The target was a mitochondrial transcription termination factor family protein from asterids, possibly a single domain of it.

Target sequence: MQESAVRDLVSRVVDMGFSTDSRMLVHAVYTVSCMSIETFTRKLEVFRSFGFSKDECMEMFRRAPGLLRTSEEKLKLGFEFFMNHTKFEKSVLVLRPMCLMHSLEERVIPRYRVLQILKSKKLFNKKEPSFINVLNLSEKEFLEKFISKFGDDAEELLATYRGDSLDSSKE

Starting binder sequence: DDDDDDDDELYFYFLLFLRAILNGDHEEYEVAFDRFHDRFVRSGRSNPDGRPIYRLPLFLYELVRRR

A model of the two together, with the target as the first chain:
Amino acid sequence: MQESAVRDLVSRVVDMGFSTDSRMLVHAVYTVSCMSIETFTRKLEVFRSFGFSKDECMEMFRRAPGLLRTSEEKLKLGFEFFMNHTKFEKSVLVLRPMCLMHSLEERVIPRYRVLQILKSKKLFNKKEPSFINVLNLSEKEFLEKFISKFGDDAEELLATYRGDSLDSSKE
Amino acid sequence: DDDDDDDDELYFYFLLFLRAILNGDHEEYEVAFDRFHDRFVRSGRSNPDGRPIYRLPLFLYELVRRR
């Protein structure tokens, strides 16, 4: 690969609206370098199939360039979960597309299940927390704020979080 | 366990490298990448996989340098 090909790659990314002063340029160049133009286009068509405009797709790419390194199957599952289960508006996903980069199985779903239990038991002592902010918490912060503080319920919440079944030895 | 402060210098020098590539300044991007590589080596990372800032610059520099 020659210098001109590298220049063309970087120029293409700059033309997408990435500043040469921003670390996001590095993330975007890496993402684009990992795939063909056809693959890049196909990944954006996944976004379009969920109702995002071309401009919205490019904004999501600018805000989270690494998202396109996620497989098409995982992108679809993530969009389905956030739009249909958590009922996120599209505008929230355009502004905060990094939430789609979290592991659905290891972070998103487990934390959502805990929040649903807390909501169903009416254990929030003030208004319901933003799910995106909950997803951004470290593991330790999440366990402290949403599991350990709930005394009698903590064992059930932790079991749900980890996917463990409760057995008779604990009860 | 957040080491992003060290990453700031890596990003700075790699952005200088990318700008020099855009400008066609062969001598400038070699200097910029040499400074990036020096900072990368001093970071003590033995396996640069996982993060874009550690994988992409080495790949792109090898492609450009082969001229």

All structures and outcomes described here were computed, and none was measured in an experiment.

The first mutant, H26R, was by the model's reckoning a far stronger binder than the starting design. The histidine, in the binder's helix 2, had hydrogen-bonded to target E3, whereas the arginine made no lasting contact. Elsewhere, binder P52 came to rest against target H27, and binder R55 against target Y30. The benefit may have been indirect, since the contacts at position 26 did not explain it. H26R became the template, the design on which later mutants were built.

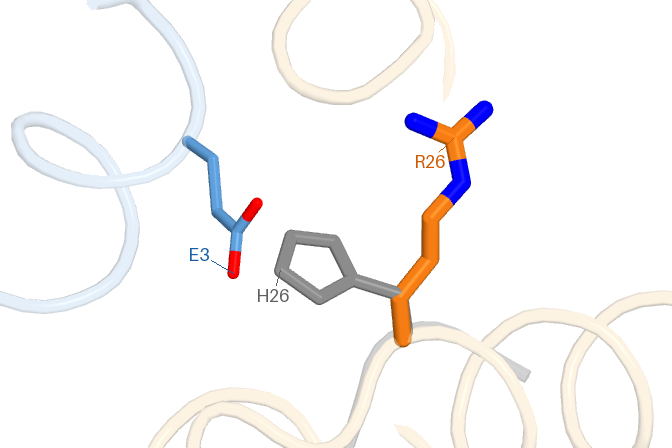
H26R near target E3, with the old side chain in gray, the new one in orange and target residues in blue. The close-ups each come from a single predicted structure, whose polar contacts are dashed; the discussion ignores those that don't recur across predictions.

If tested, G24D+L60R would be expected to come out far behind the template. Binder G24, in a loop, had grazed target E3 and R7, while L60 in helix 3 had leaned on target V6. The mutant could not be placed reliably. Putting a charge against valine or losing glycine's backbone freedom could each have been responsible.

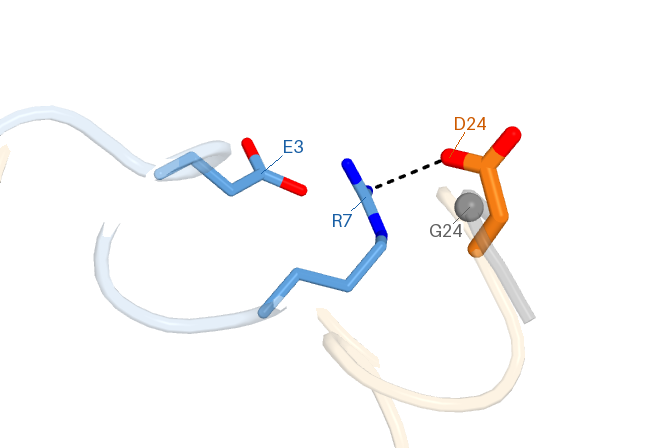
G24D with target E3 and R7.

The bottom line on R19A+L56I was much poorer predicted binding. R19, in binder helix 1, had formed a salt bridge with target D21 and a hydrogen bond to the backbone of T20, and an alanine side chain can do neither. L56, in helix 3, had nestled against target V29 and Y30. No dependable complex emerged, and the two effects could not be separated.

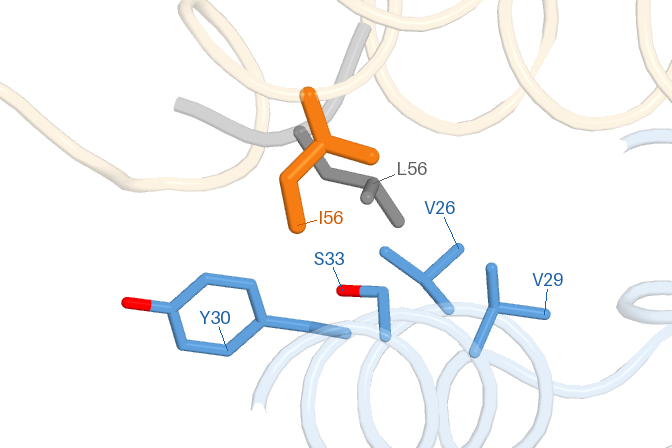
L56I with target V26, V29, Y30 and S33.

The I21V+P52F form was predicted to grip the target less tightly than the template. In binder helix 1, valine kept isoleucine's contacts with target V6 and R7. In helix 3, phenylalanine kept proline's contacts with target H27 and Y30 and also reached V26. The wider reach brought no net gain, and the contacts did not show which substitution was costly.

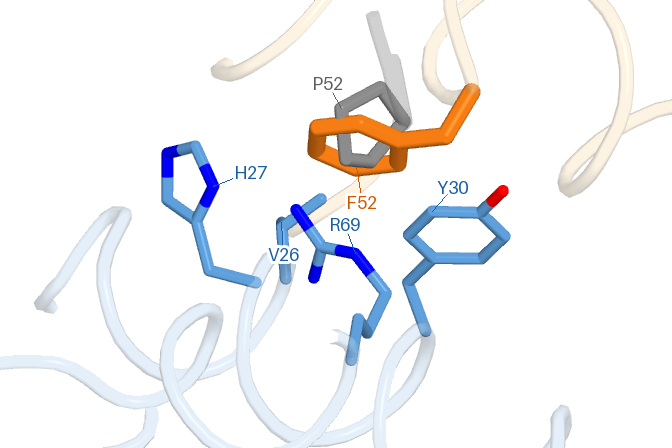
P52F with target V26, H27, Y30 and R69.

The modelled interaction of R19N+R55W lost a great deal of strength against the template, and its binding mode was uncertain. Asparagine is too short and lacks the charge to reproduce the bridge from binder R19 to target D21. Tryptophan meanwhile put a bulky ring where R55, in helix 3, had lain against target Y30. Either change might have done the damage.

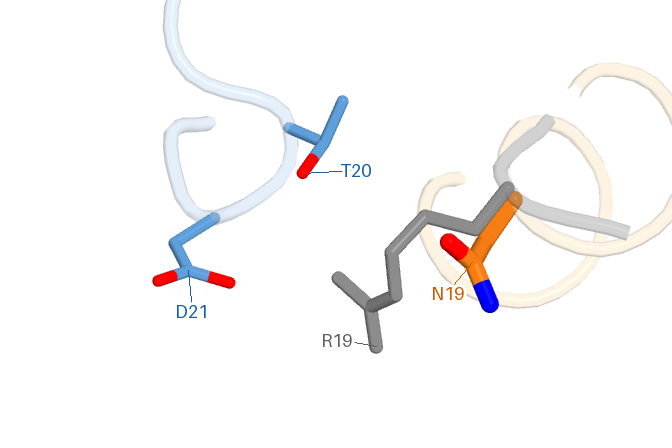
R19N with target T20 and D21, the mutant overlaid on the template's pose.

The computed verdict on L56H was sharply reduced binding, with no trustworthy placement on the target. This single substitution showed that binder position 56 mattered in its own right. A flat, polar imidazole was probably a poor replacement for leucine against the hydrophobic surface of target V29 and Y30.

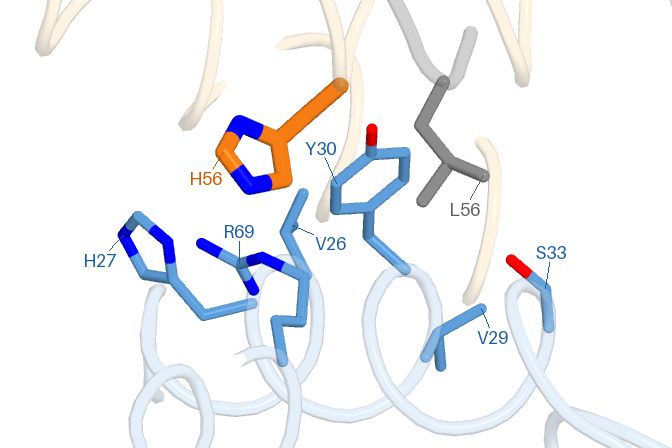
L56H with target V26, H27, V29, Y30, S33 and R69.

By the model's reckoning, L18F was a weaker binder than the template. Leucine, in binder helix 1, had sat against target V10 and L25, and phenylalanine extended to V26 and V29 as well. However, binder P52, L56 and L60 lost their hold on target H27, V29 and V6, respectively. The larger ring seemed to gain its contacts at the expense of helix 3.

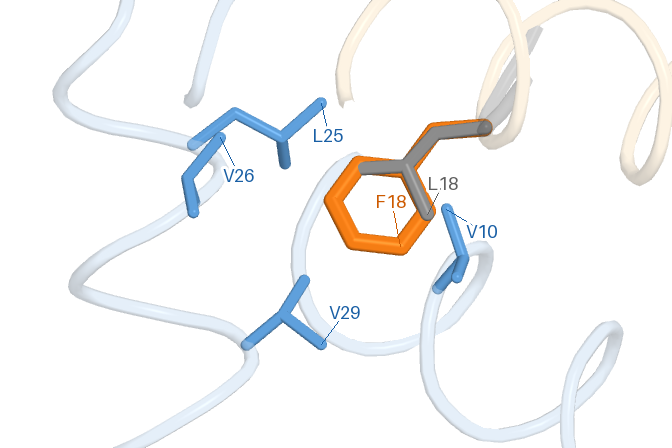
L18F with target V10, L25, V26 and V29.

In a test, Y11D+R19N would be expected to fall far behind the template. Y11, in binder helix 1, had covered target R23 and V26 and hydrogen-bonded to H27. Aspartate removed that aromatic surface, while asparagine again removed the charge facing target D21. The model found no convincing arrangement, and neither loss could be singled out.

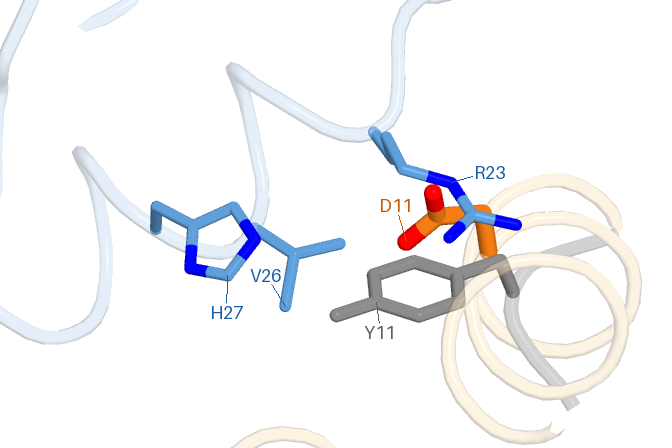
Y11D with target R23, V26 and H27, the mutant overlaid on the template's pose.

For D3E+F59R, the bottom line was improved predicted binding. Binder position 3, in the N-terminal loop, had no persistent contact as either acid. F59 in helix 3 had also had none, but arginine there formed a hydrogen bond with target S33. That bond was the likelier source of the gain, although neither substitution was tried alone. Both joined H26R in the new template.

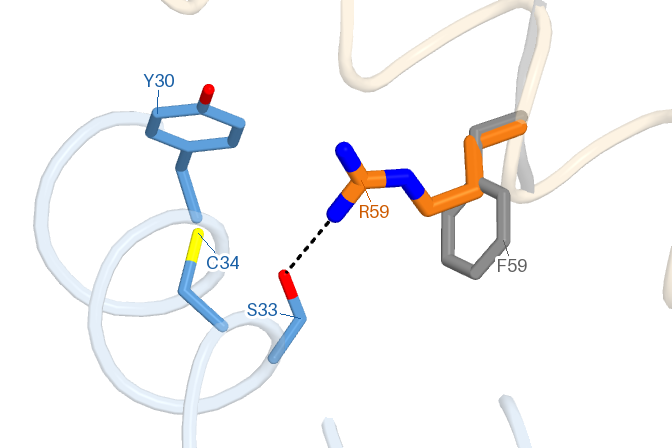
F59R with target Y30, S33 and C34.

On this template, the L56H form was predicted to hold the target far less tightly. Histidine kept leucine's contact with target Y30 but lost V29, and binder L60 and L63 came away from target V6. A new salt bridge from binder D5 to target R23 did not make up for this. Leucine apparently helped to seat the rest of helix 3.

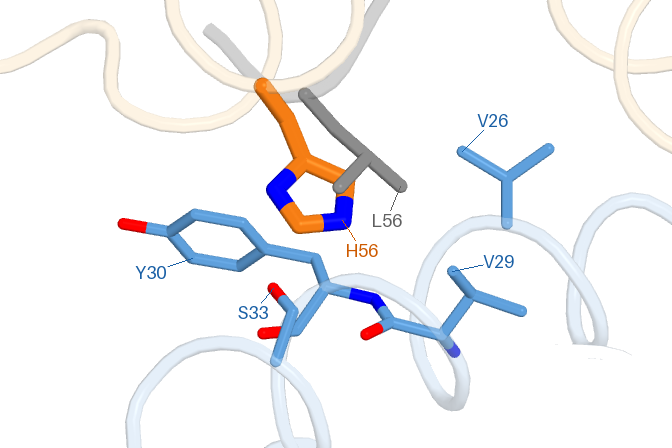
L56H with target V26, V29, Y30 and S33.

The computed interaction of L56H+L63R was much weaker than the template's, and no credible pose was found. Besides disturbing the patch at target V29 and Y30, this mutant put a charge where L63, in binder helix 3, had met target Q2 and V6. L56H was already very costly alone, so the share of L63R remained unknown.

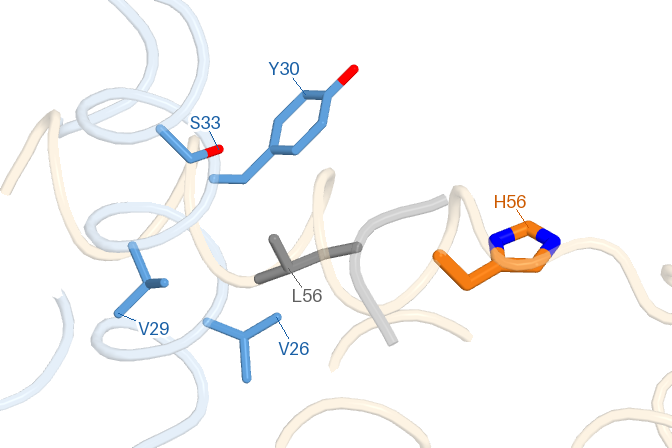
L56H with target V26, V29, Y30 and S33, the mutant overlaid on the template's pose.

The predicted verdict on P52F+V64A was greatly reduced binding. Binder F52 again added target V26 to its contacts with H27 and Y30. Near the end of helix 3, V64 had fitted against target E3 and V6, but alanine only brushed E3. This suggested lost packing, though the pair could not establish it.

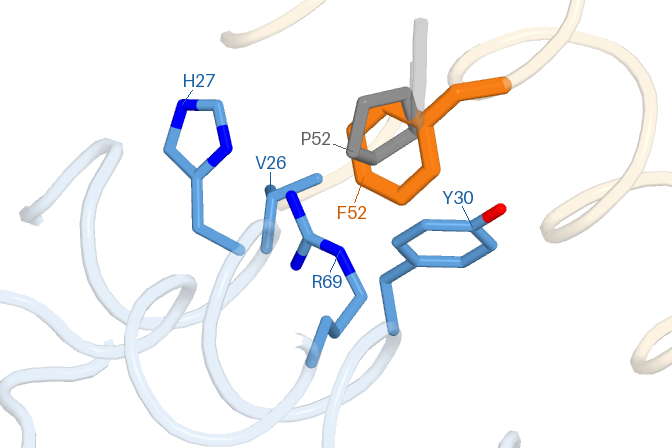
P52F with target V26, H27, Y30 and R69.

V64A alone was, by the model's reckoning, a far weaker binder than the template. Alanine merely skimmed target M1, Q2 and V6, in place of valine's firm contact with E3 and V6. Removing two methyl groups was thus enough for a large loss, probably because it left this end of the interface underfilled.

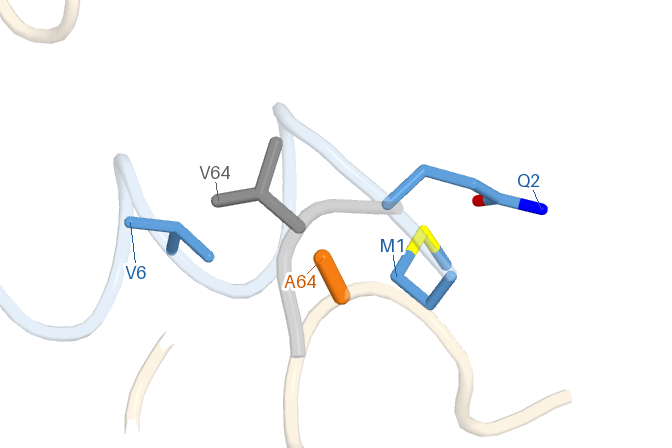
V64A with target M1, Q2 and V6, the old binder overlaid on the new pose.

If tested on the current template, L18F would be expected to trail it by a wide margin. The ring again reached past target V10 and L25 to V26 and V29. Binder F17 and I53 picked up target V6 and V26, but L56, L60 and V64 lost V29, V6 and E3, respectively. Extra bulk on helix 1 again appeared to unseat helix 3.

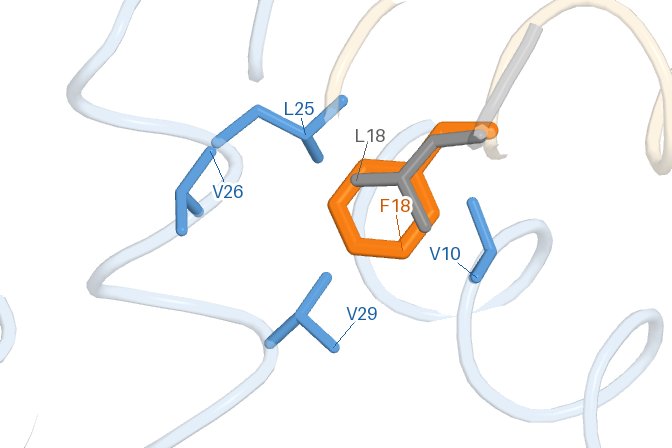
L18F with target V10, L25, V26 and V29.

The bottom line on P52F alone was poorer predicted binding. It added target V26 to H27 and Y30 as before, and no contact was lost to account for the decline. Proline's compact shape or its restraint on the binder's backbone may have been worth more than the additional surface.

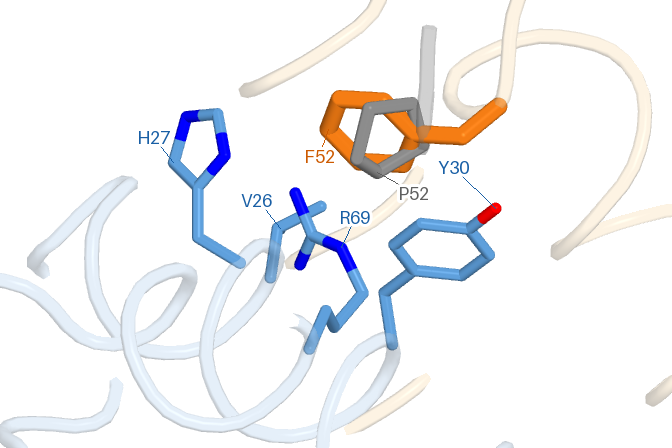
P52F with target V26, H27, Y30 and R69.

The D4E form was predicted to grip about as tightly as the template, and it was not carried forward. Aspartate, in the binder's N-terminal loop, had only just reached target R23, and glutamate made no stable contact. Keeping the charge at such a peripheral position evidently changed little.

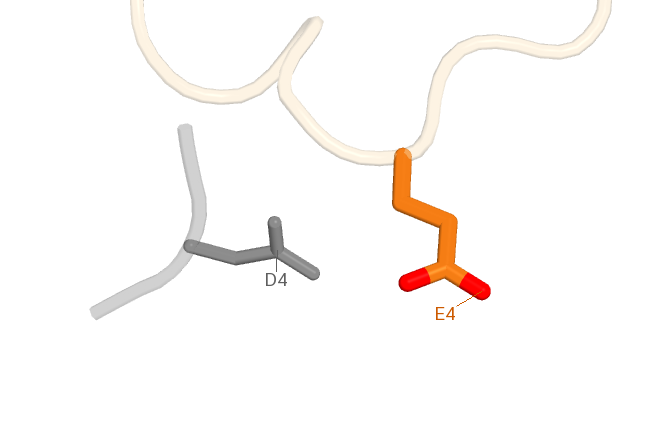
D4E, with the old binder overlaid on the new pose and no target residue close enough to be drawn.

The modelled interaction of L18I lost much of the template's strength. Isoleucine still touched target V10 and L25, but nearby binder L15 slipped from target S22 and V26 toward D21. Isoleucine matches leucine in size but branches closer to the backbone. Taken with L18F, this suggested that the site depended on leucine's shape as well as its hydrophobicity.

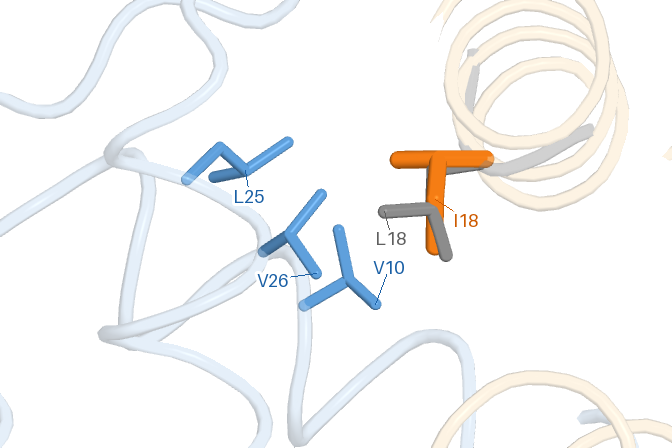
L18I with target V10, L25 and V26.

The computed verdict on P52F+L63R was heavily reduced binding. Of the template's contacts, binder F52 kept only target Y30, and R63 kept V6 but lost Q2. Binder I53 moved onto target V26, H27 and Y30, suggesting that helix 3 had shifted. The loss exceeded that of P52F alone, so L63R probably added to it, at least in this pairing.

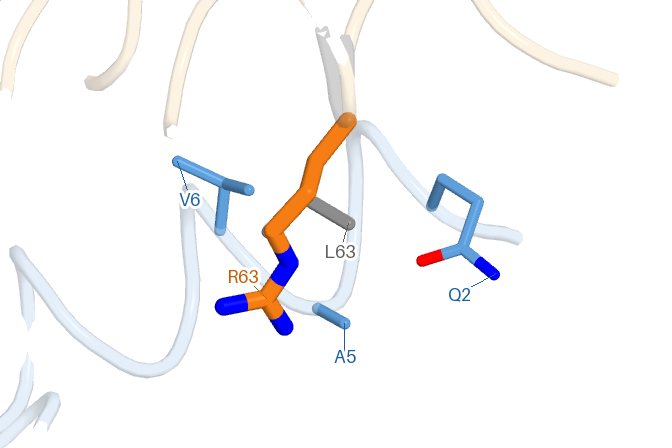
L63R with target Q2, A5 and V6.

The best design overall was therefore D3E+H26R+F59R, which had a confidently modelled interface and was predicted to bind far better than the start.

Final binder sequence: DDEDDDDDELYFYFLLFLRAILNGDREEYEVAFDRFHDRFVRSGRSNPDGRPIYRLPLRLYELVRRR

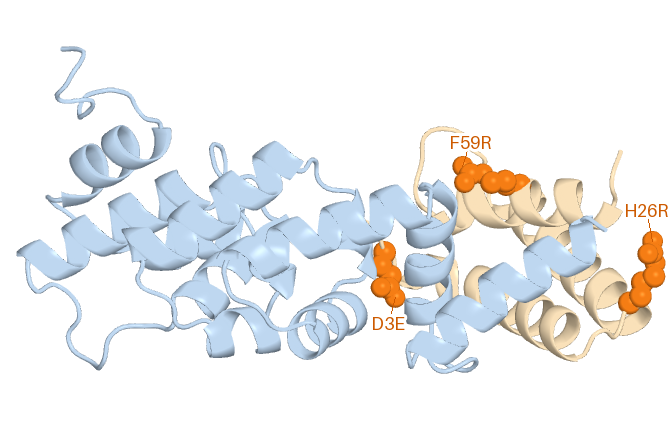
The final complex, with the target in pale blue, the binder in pale orange and the side chains that differ from the start as orange spheres.

The predictions favored closely fitted aliphatic side chains on binder helices 1 and 3. The clearest cases were leucine at 18 against target V10 and L25, leucine at 56 against V29 and Y30, and valine at 64 against E3 and V6. Compact proline was preferred at 52, beside target H27 and Y30. Binder F14, L15, I21, L22, L60 and L63 completed this surface, but none was varied alone.

Around that core, the favored design kept binder R19 paired with target D21, Y11 bonded to H27 and R59 bonded to S33, although these were changed only in combinations. Arginine was strongly preferred to histidine at 26, despite making no steady contact. The predictions argued against phenylalanine at 18 or 52, isoleucine at 18, histidine at 56 and alanine at 64, and more tentatively against replacing R19 or putting a charge at 60 or 63. Touching more target residues was no reliable guide to stronger predicted binding.